# Reading substitutions in a minibinder against a GFA family protein

The target is a GFA family protein from Myxococcia: MVTGSCLCGGVAFEIDGRLSPIQYCHATRCRKATGSAFAAELVALASAFRWTRGETLVTTYEAPMLREPPIYRHSFCRVCGSSLPVALDGTDFVVLHAGALDGELETRPFRHIFVAQRAPWHTITDDMPQFEEHDAADKRLSRKRQR

The starting binder is: QMTREELTDELLFIPMAFYSQLQQILERAKGGKLSEKTREEIRRLTRRYRRQKRRLLRRYRRQQQQ

A model of the two together, with the target as the first chain:
């Protein structure tokens, strides 16, 4: 079980289950949502997630004109602005930024995505795989039938 | 044979793939309203996401009953 919180401590949550590996997203949306060179993002099953404090302080921004189908959303503490986990309507997972998590993690970063939109002042110095957009070799959601 | 740990990993990687591909579709959209073509693209992606999850769970359940 892993816990997380916002900067002011007004919001807290826990995840009682496995976390995905962390991916570094260089998309412009990710950079603006975090104020960072990239978002260190990961997912957990919604069934493993719960708020433990301050759920009423959680505010969600939805990108205009993206309300249906499942859309980009960004959740944060209305008091301190810290990024917090968000569920997408019609899905069963939460997306979060690893910086909100407390303590040690068993999961690690494993790739960079959207490096075509990398901040011009940032140089990637690790040897993890880099993808210009998403990992196109991942067949889980291929349009072609897998038979 | 798929273990419970392997099932959990796949259940996490399907959402990661969905979210990454959704971001790509949204990044290609210009400001303003999303076109109906783009909205349909997102709907198809969402259907594939749900279908892949159902297939994975059905496969695991079948395995447990053998």

All structures and outcomes here come from computational models, and none has been checked by experiment.

## F18M, L34E and Y49W

The binder's F18 rests against target P70, T91, F93 and L141, its loop residue L34 touches target L66, and its Y49 contacts target T91 and F93 while hydrogen-bonding to D92. What happens when all three change?

The variant ranks worse than its parent, the best design so far. E34 still reaches L66, but M18 keeps only P70 and F93, and W49 makes no lasting contact. Weaker aromatic packing around target F93 is a plausible cause, though the substitutions cannot be separated.

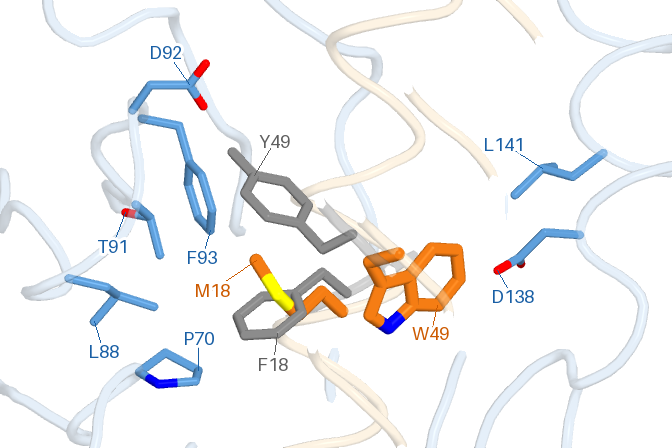
F18M and Y49W near target T91, D92 and F93, with old side chains gray, new ones orange and target residues blue. Throughout, dashed lines are the polar contacts of just the one model drawn; the text goes by what most predictions agree on, which may be fewer bonds.

## T8R, F18I and Y49M

Binder T8, in the first helix, touches target R18. How does arginine fare there, with nonaromatic side chains replacing F18 and Y49 beside target F93?

Computed binding goes down sharply, and the model cannot place the binder reliably. Removing both rings may undo the packing, and R8 may repel target R18.

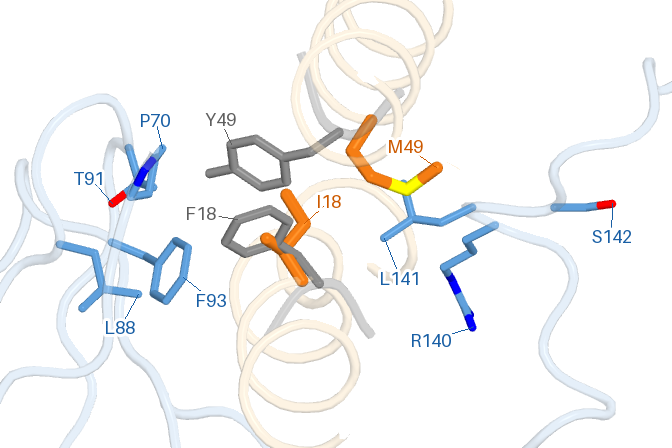
F18I and Y49M, overlaid on the parent's pose, near target P70, T91 and F93.

## F13W, G32R and R55E

Binder F13 contacts target P21, F110 and R140, while G32 grazes target M65 and R55 has no stable partner. What do a larger ring and two charge changes bring?

Together they are predicted to be neutral. W13 lies against target D138, K139 and R140 and hydrogen-bonds to the K139 backbone, apparently trading one surface for another. R32 and E55 remain peripheral.

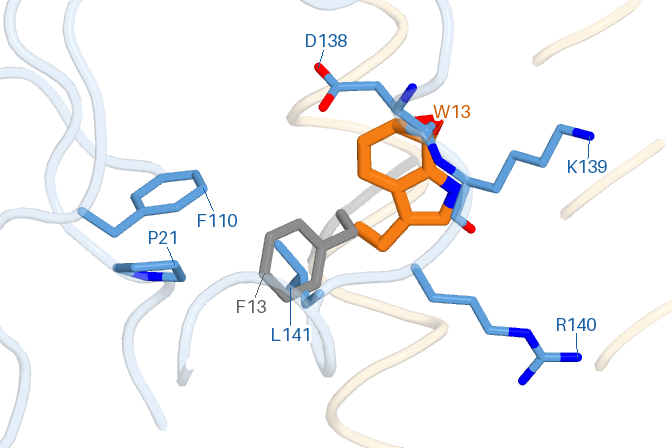
F13W among target P21, F110, D138, K139 and R140.

## L12Q, Q23H and R43V

Binder L12 nestles among target R18, L19, S20, V43, A44 and L45. The binder's Q23 hydrogen-bonds to target E41 and touches F114, and its R43 meets target P69. How does the interface respond to replacing them?

The predicted effect is negative. Q12 forms backbone hydrogen bonds with target R18 and S20 but leaves the nonpolar V43, A44 and L45. H23 keeps its partners and adds target C25 and C30, while V43 of the binder hardly reaches the target. The lost leucine packing is the likeliest cost.

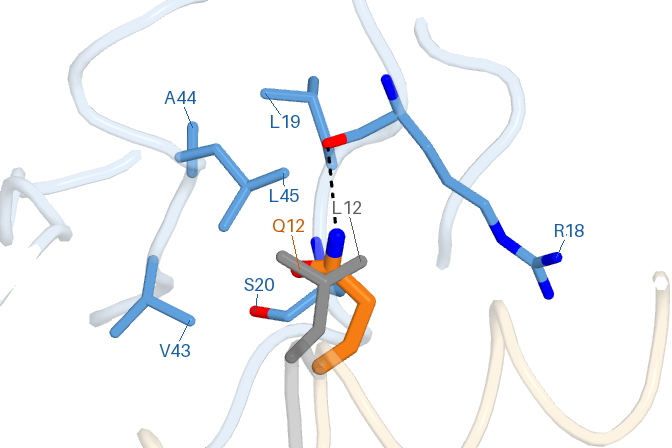
L12Q beside target R18, S20, V43 and L45.

## F13W, R48S and R55E

Binder R48, in the second helix, hydrogen-bonds to the backbone of target L141 but sits near the like-charged R143. What if it becomes serine, alongside F13W by target F110 and the outlying R55E?

Computed binding barely moves. S48 loses its hold on the target, and W13 now touches target P21 and F110. Relief from repulsion may offset the lost bond.

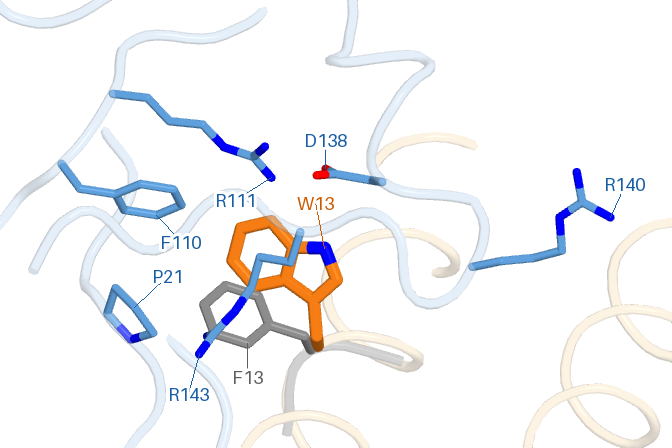
F13W near target P21, F110 and R140.

## G32K

The binder's loop residue G32 only brushes target M65. Does a long, positive side chain make a difference?

The substitution is predicted to be neutral. K32 finds no steady partner, suggesting that this position contributes little.

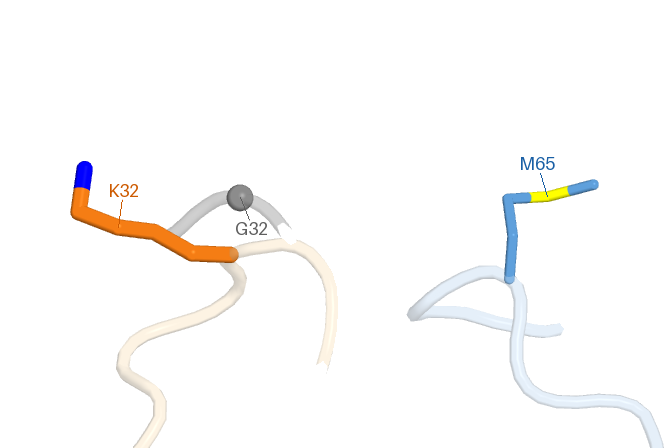
G32K near target M65.

## R39K

Binder R39, in the second helix, hydrogen-bonds to the backbone of target M65. What follows from keeping the charge but changing its carrier?

The variant ranks level with the parent. K39 gives up the bond and leans on target L66, so that bond seems dispensable.

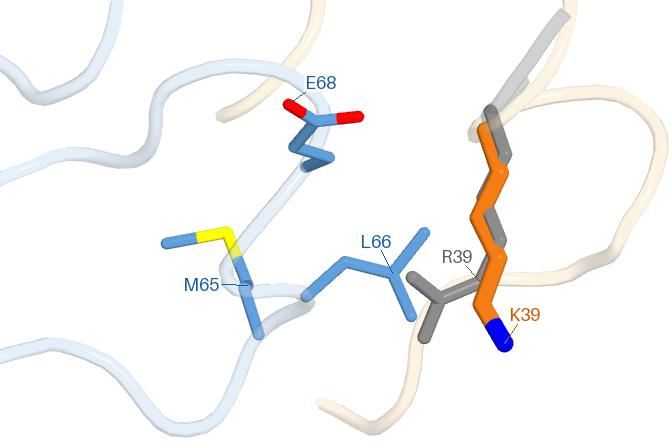
R39K beside target M65, L66 and E68.

## F18L, Q52L and K53E

Binder F18 sits against target F93 and its neighbors, Q52 hydrogen-bonds to the backbone of target R140, and K53 forms a salt bridge with target D92. What do two leucines and a charge reversal do?

They are predicted to impair binding severely, leaving no trustworthy pose. E53 would face another acid, L52 cannot hydrogen-bond through its side chain, and L18 lacks a ring. Any of these could contribute.

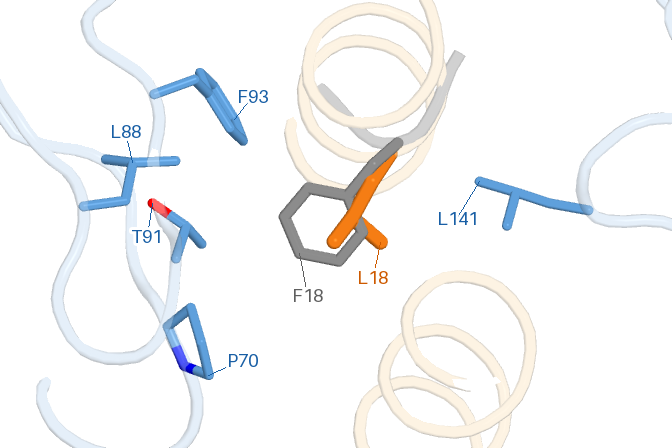
F18L, overlaid on the parent's pose, near target P70, F93 and L141.

## A17Y

The binder's small A17 touches target L141. What happens with a bulky tyrosine here?

Computed binding stays about the same. Y17 reaches target R111 and D138, while binder E10, F13 and I14 lose target R140. The gains and losses may cancel.

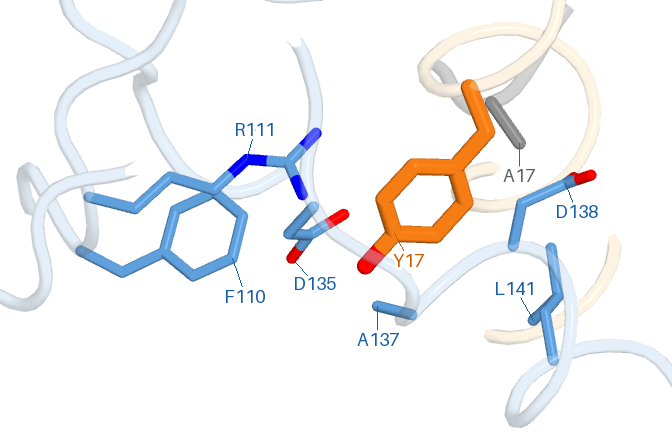
A17Y near target R111, D138 and L141.

## E27Q

Binder E27 makes a salt bridge with target R29 and touches Q117. How much does its charge matter?

Apparently little, since the predicted effect is negligible. Q27 leaves R29 and hydrogen-bonds to Q117, which may compensate.

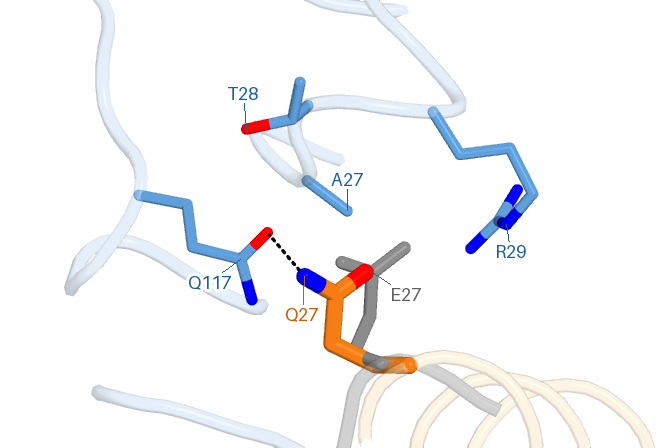
E27Q beside target R29 and Q117.

## K53R

Binder K53 pairs with target D92. How does arginine compare?

The two rank about equally. R53 preserves both the packing and the salt bridge, so either positive side chain seems to suit this acid.

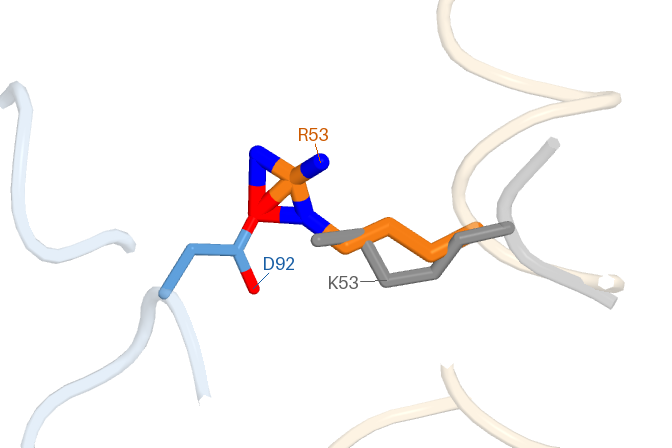
K53R beside target D92.

## L11K, L12Y and R43H

Binder L11 skims target L45, L12 fills the patch around target V43 and L45, and R43 touches target P69. What comes of a lysine and two rings?

The variant ranks far worse, with no reliable placement on the target. Tyrosine may be too large for the leucine's site, although K11 and H43 could share the blame.

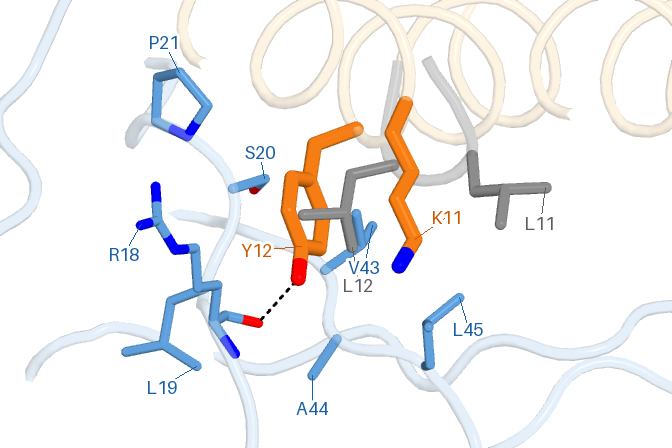
L12Y and L11K near target L19, V43 and L45.

## Q23K

The binder's Q23, in the first helix, hydrogen-bonds to target E41 and contacts F114. What does a positive charge do here?

It is predicted to improve binding. K23 forms a salt bridge with E41, keeps F114, and reaches target C25, R29, C30 and Y72. Lysine probably fits because its hydrocarbon stem can lie along these residues while its tip meets the acid. Q23K is carried forward into the new parent.

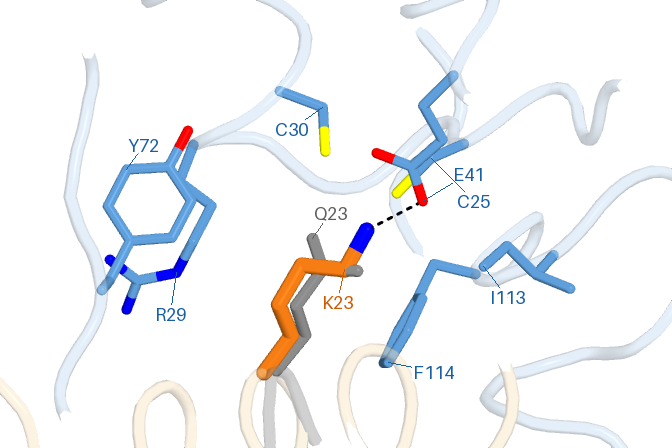
Q23K among target C25, E41, Y72 and F114.

## E10P

Binder E10, in the first helix, forms a salt bridge with target R140. What is the effect of proline?

The substitution is predicted to be deleterious. P10 has no stable contact, and binder T8, L12 and F13 lose target R18, V43 and P21, respectively. The salt bridge also vanished in neutral variants, so proline's distortion of the helix is the likelier explanation.

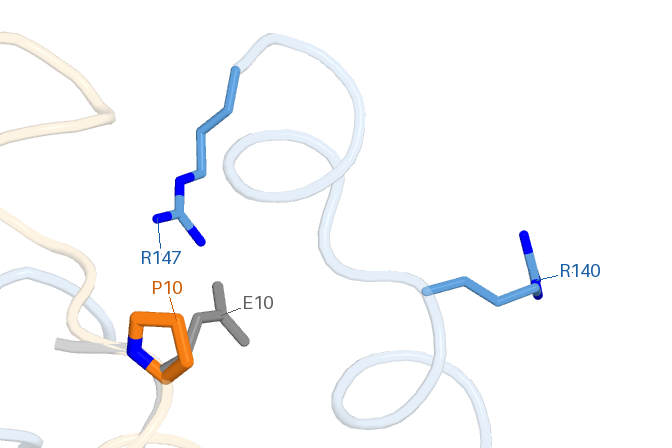
E10P near target R140 and R147.

## Y19L

In the current parent, binder Y19 contacts target E41, Y72, L88, F93 and V95. How does a smaller nonpolar residue fare?

Computed binding is essentially unchanged. L19 retains only V95, while binder L11, L22 and E27 gain contacts with target L45, I71 and Q117. These adjustments may make up the difference, though the contacts alone do not settle it.

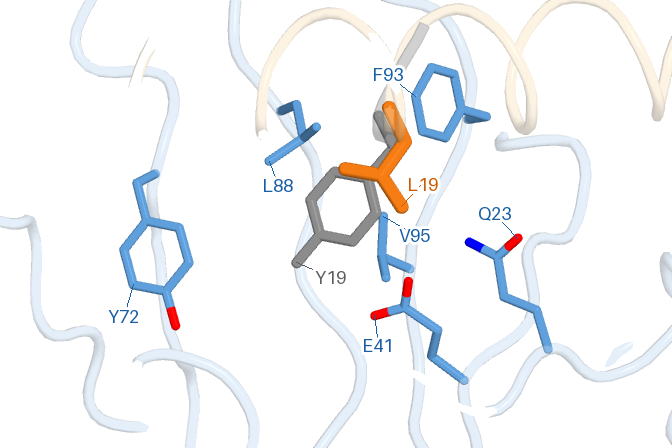
Y19L among target E41, L88, F93 and V95.

## L34F, Y49I and K53H

Binder L34 now just grazes target I71, while Y49 and K53 both engage target D92, with Y49 also against T91 and F93. What results from changing all three?

The predicted effect is strongly negative, and the binder's position becomes uncertain. Isoleucine lacks the hydroxyl and histidine is mostly uncharged, so both links to D92 are probably lost. F34's part is unknown.

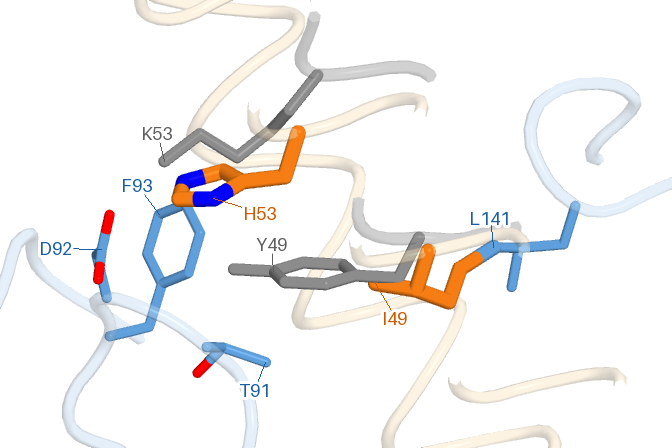
Y49I and K53H beside target T91, D92 and F93.

## E10V, F18W and K53N

Binder E10 and K53 form salt bridges with target R140 and D92, and F18 touches target T91 and F93. What about two uncharged residues and a bigger ring?

Computed binding falls steeply, and no dependable pose emerges. Neither salt bridge can form, and tryptophan may crowd the phenylalanine's site, but the causes are entangled.

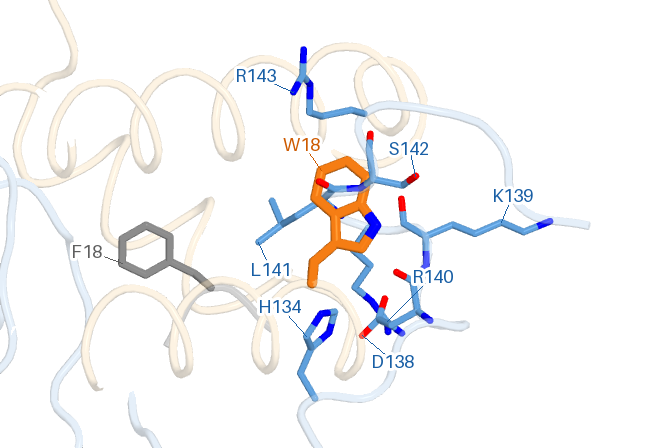
F18W, overlaid on the parent's pose, near target D138, R140 and L141.

## F13W, P15G and A17S

In the binder's first helix, F13 contacts target P21, F110 and R140, P15 touches target F93, and A17 meets target L141. What do tryptophan, glycine and serine do together?

The variant ranks better, and all three substitutions are kept. W13 lies against F110 and L141, while G15 and S17 only skim F93 and D138. Binder Y49 gains a hydrogen bond to the backbone of target D92. Removing a mid-helix proline may let the helix settle, but no substitution is isolated, and earlier variants containing F13W were neutral.

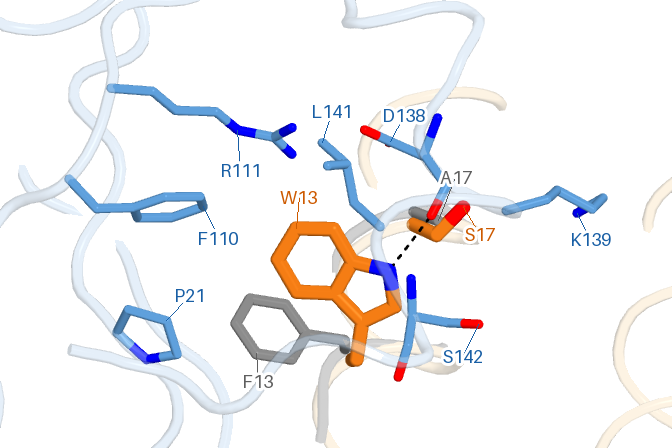
F13W and A17S near target F110, D138 and L141.

## What this target wants from a binder

The best design carries F13W, P15G, A17S and Q23K, ranks far better than the start, and has a confidently predicted interface.

Its sequence is: QMTREELTDELLWIGMSFYSQLKQILERAKGGKLSEKTREEIRRLTRRYRRQKRRLLRRYRRQQQQ

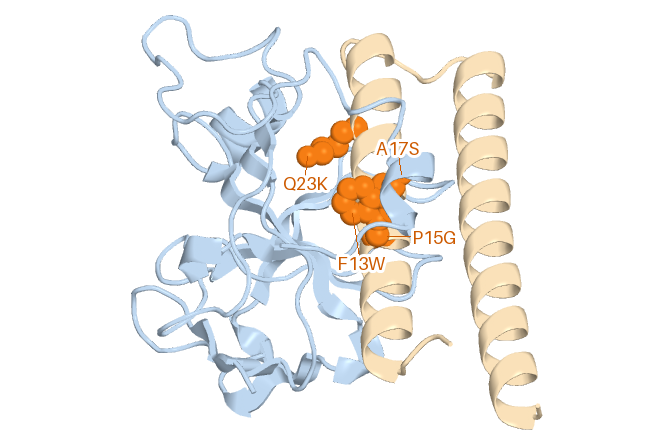
The final complex, with the target pale blue, the binder pale orange and the side chains at 13, 15, 17 and 23 as orange spheres.

The predictions most clearly favor lysine at binder position 23, paired with target E41 and lying against F114. They also favor keeping leucine at 12 for the patch around target V43 and L45, phenylalanine at 18 and tyrosine at 49 against target T91 and F93, and lysine or arginine at 53 for target D92. The case for keeping these four rests on variants with several substitutions, so it is less certain.

Binder W13 covers target F110 and L141, and is favored in combination with G15 and S17. Binder D9, S20 and Q24 supply polar links to target R18, Q23 and the E133/H134 pair, respectively, but were never varied. Binder positions 19, 27, 32 and 39 tolerate the replacements tried.

The predictions argue against proline at binder position 10 and, more tentatively, against polar or bulky residues at 12, replacing the rings at 18 and 49, or removing the positive charge facing target D92. They favor side chains that match the local charge and shape, since extra contacts alone often leave computed binding unchanged.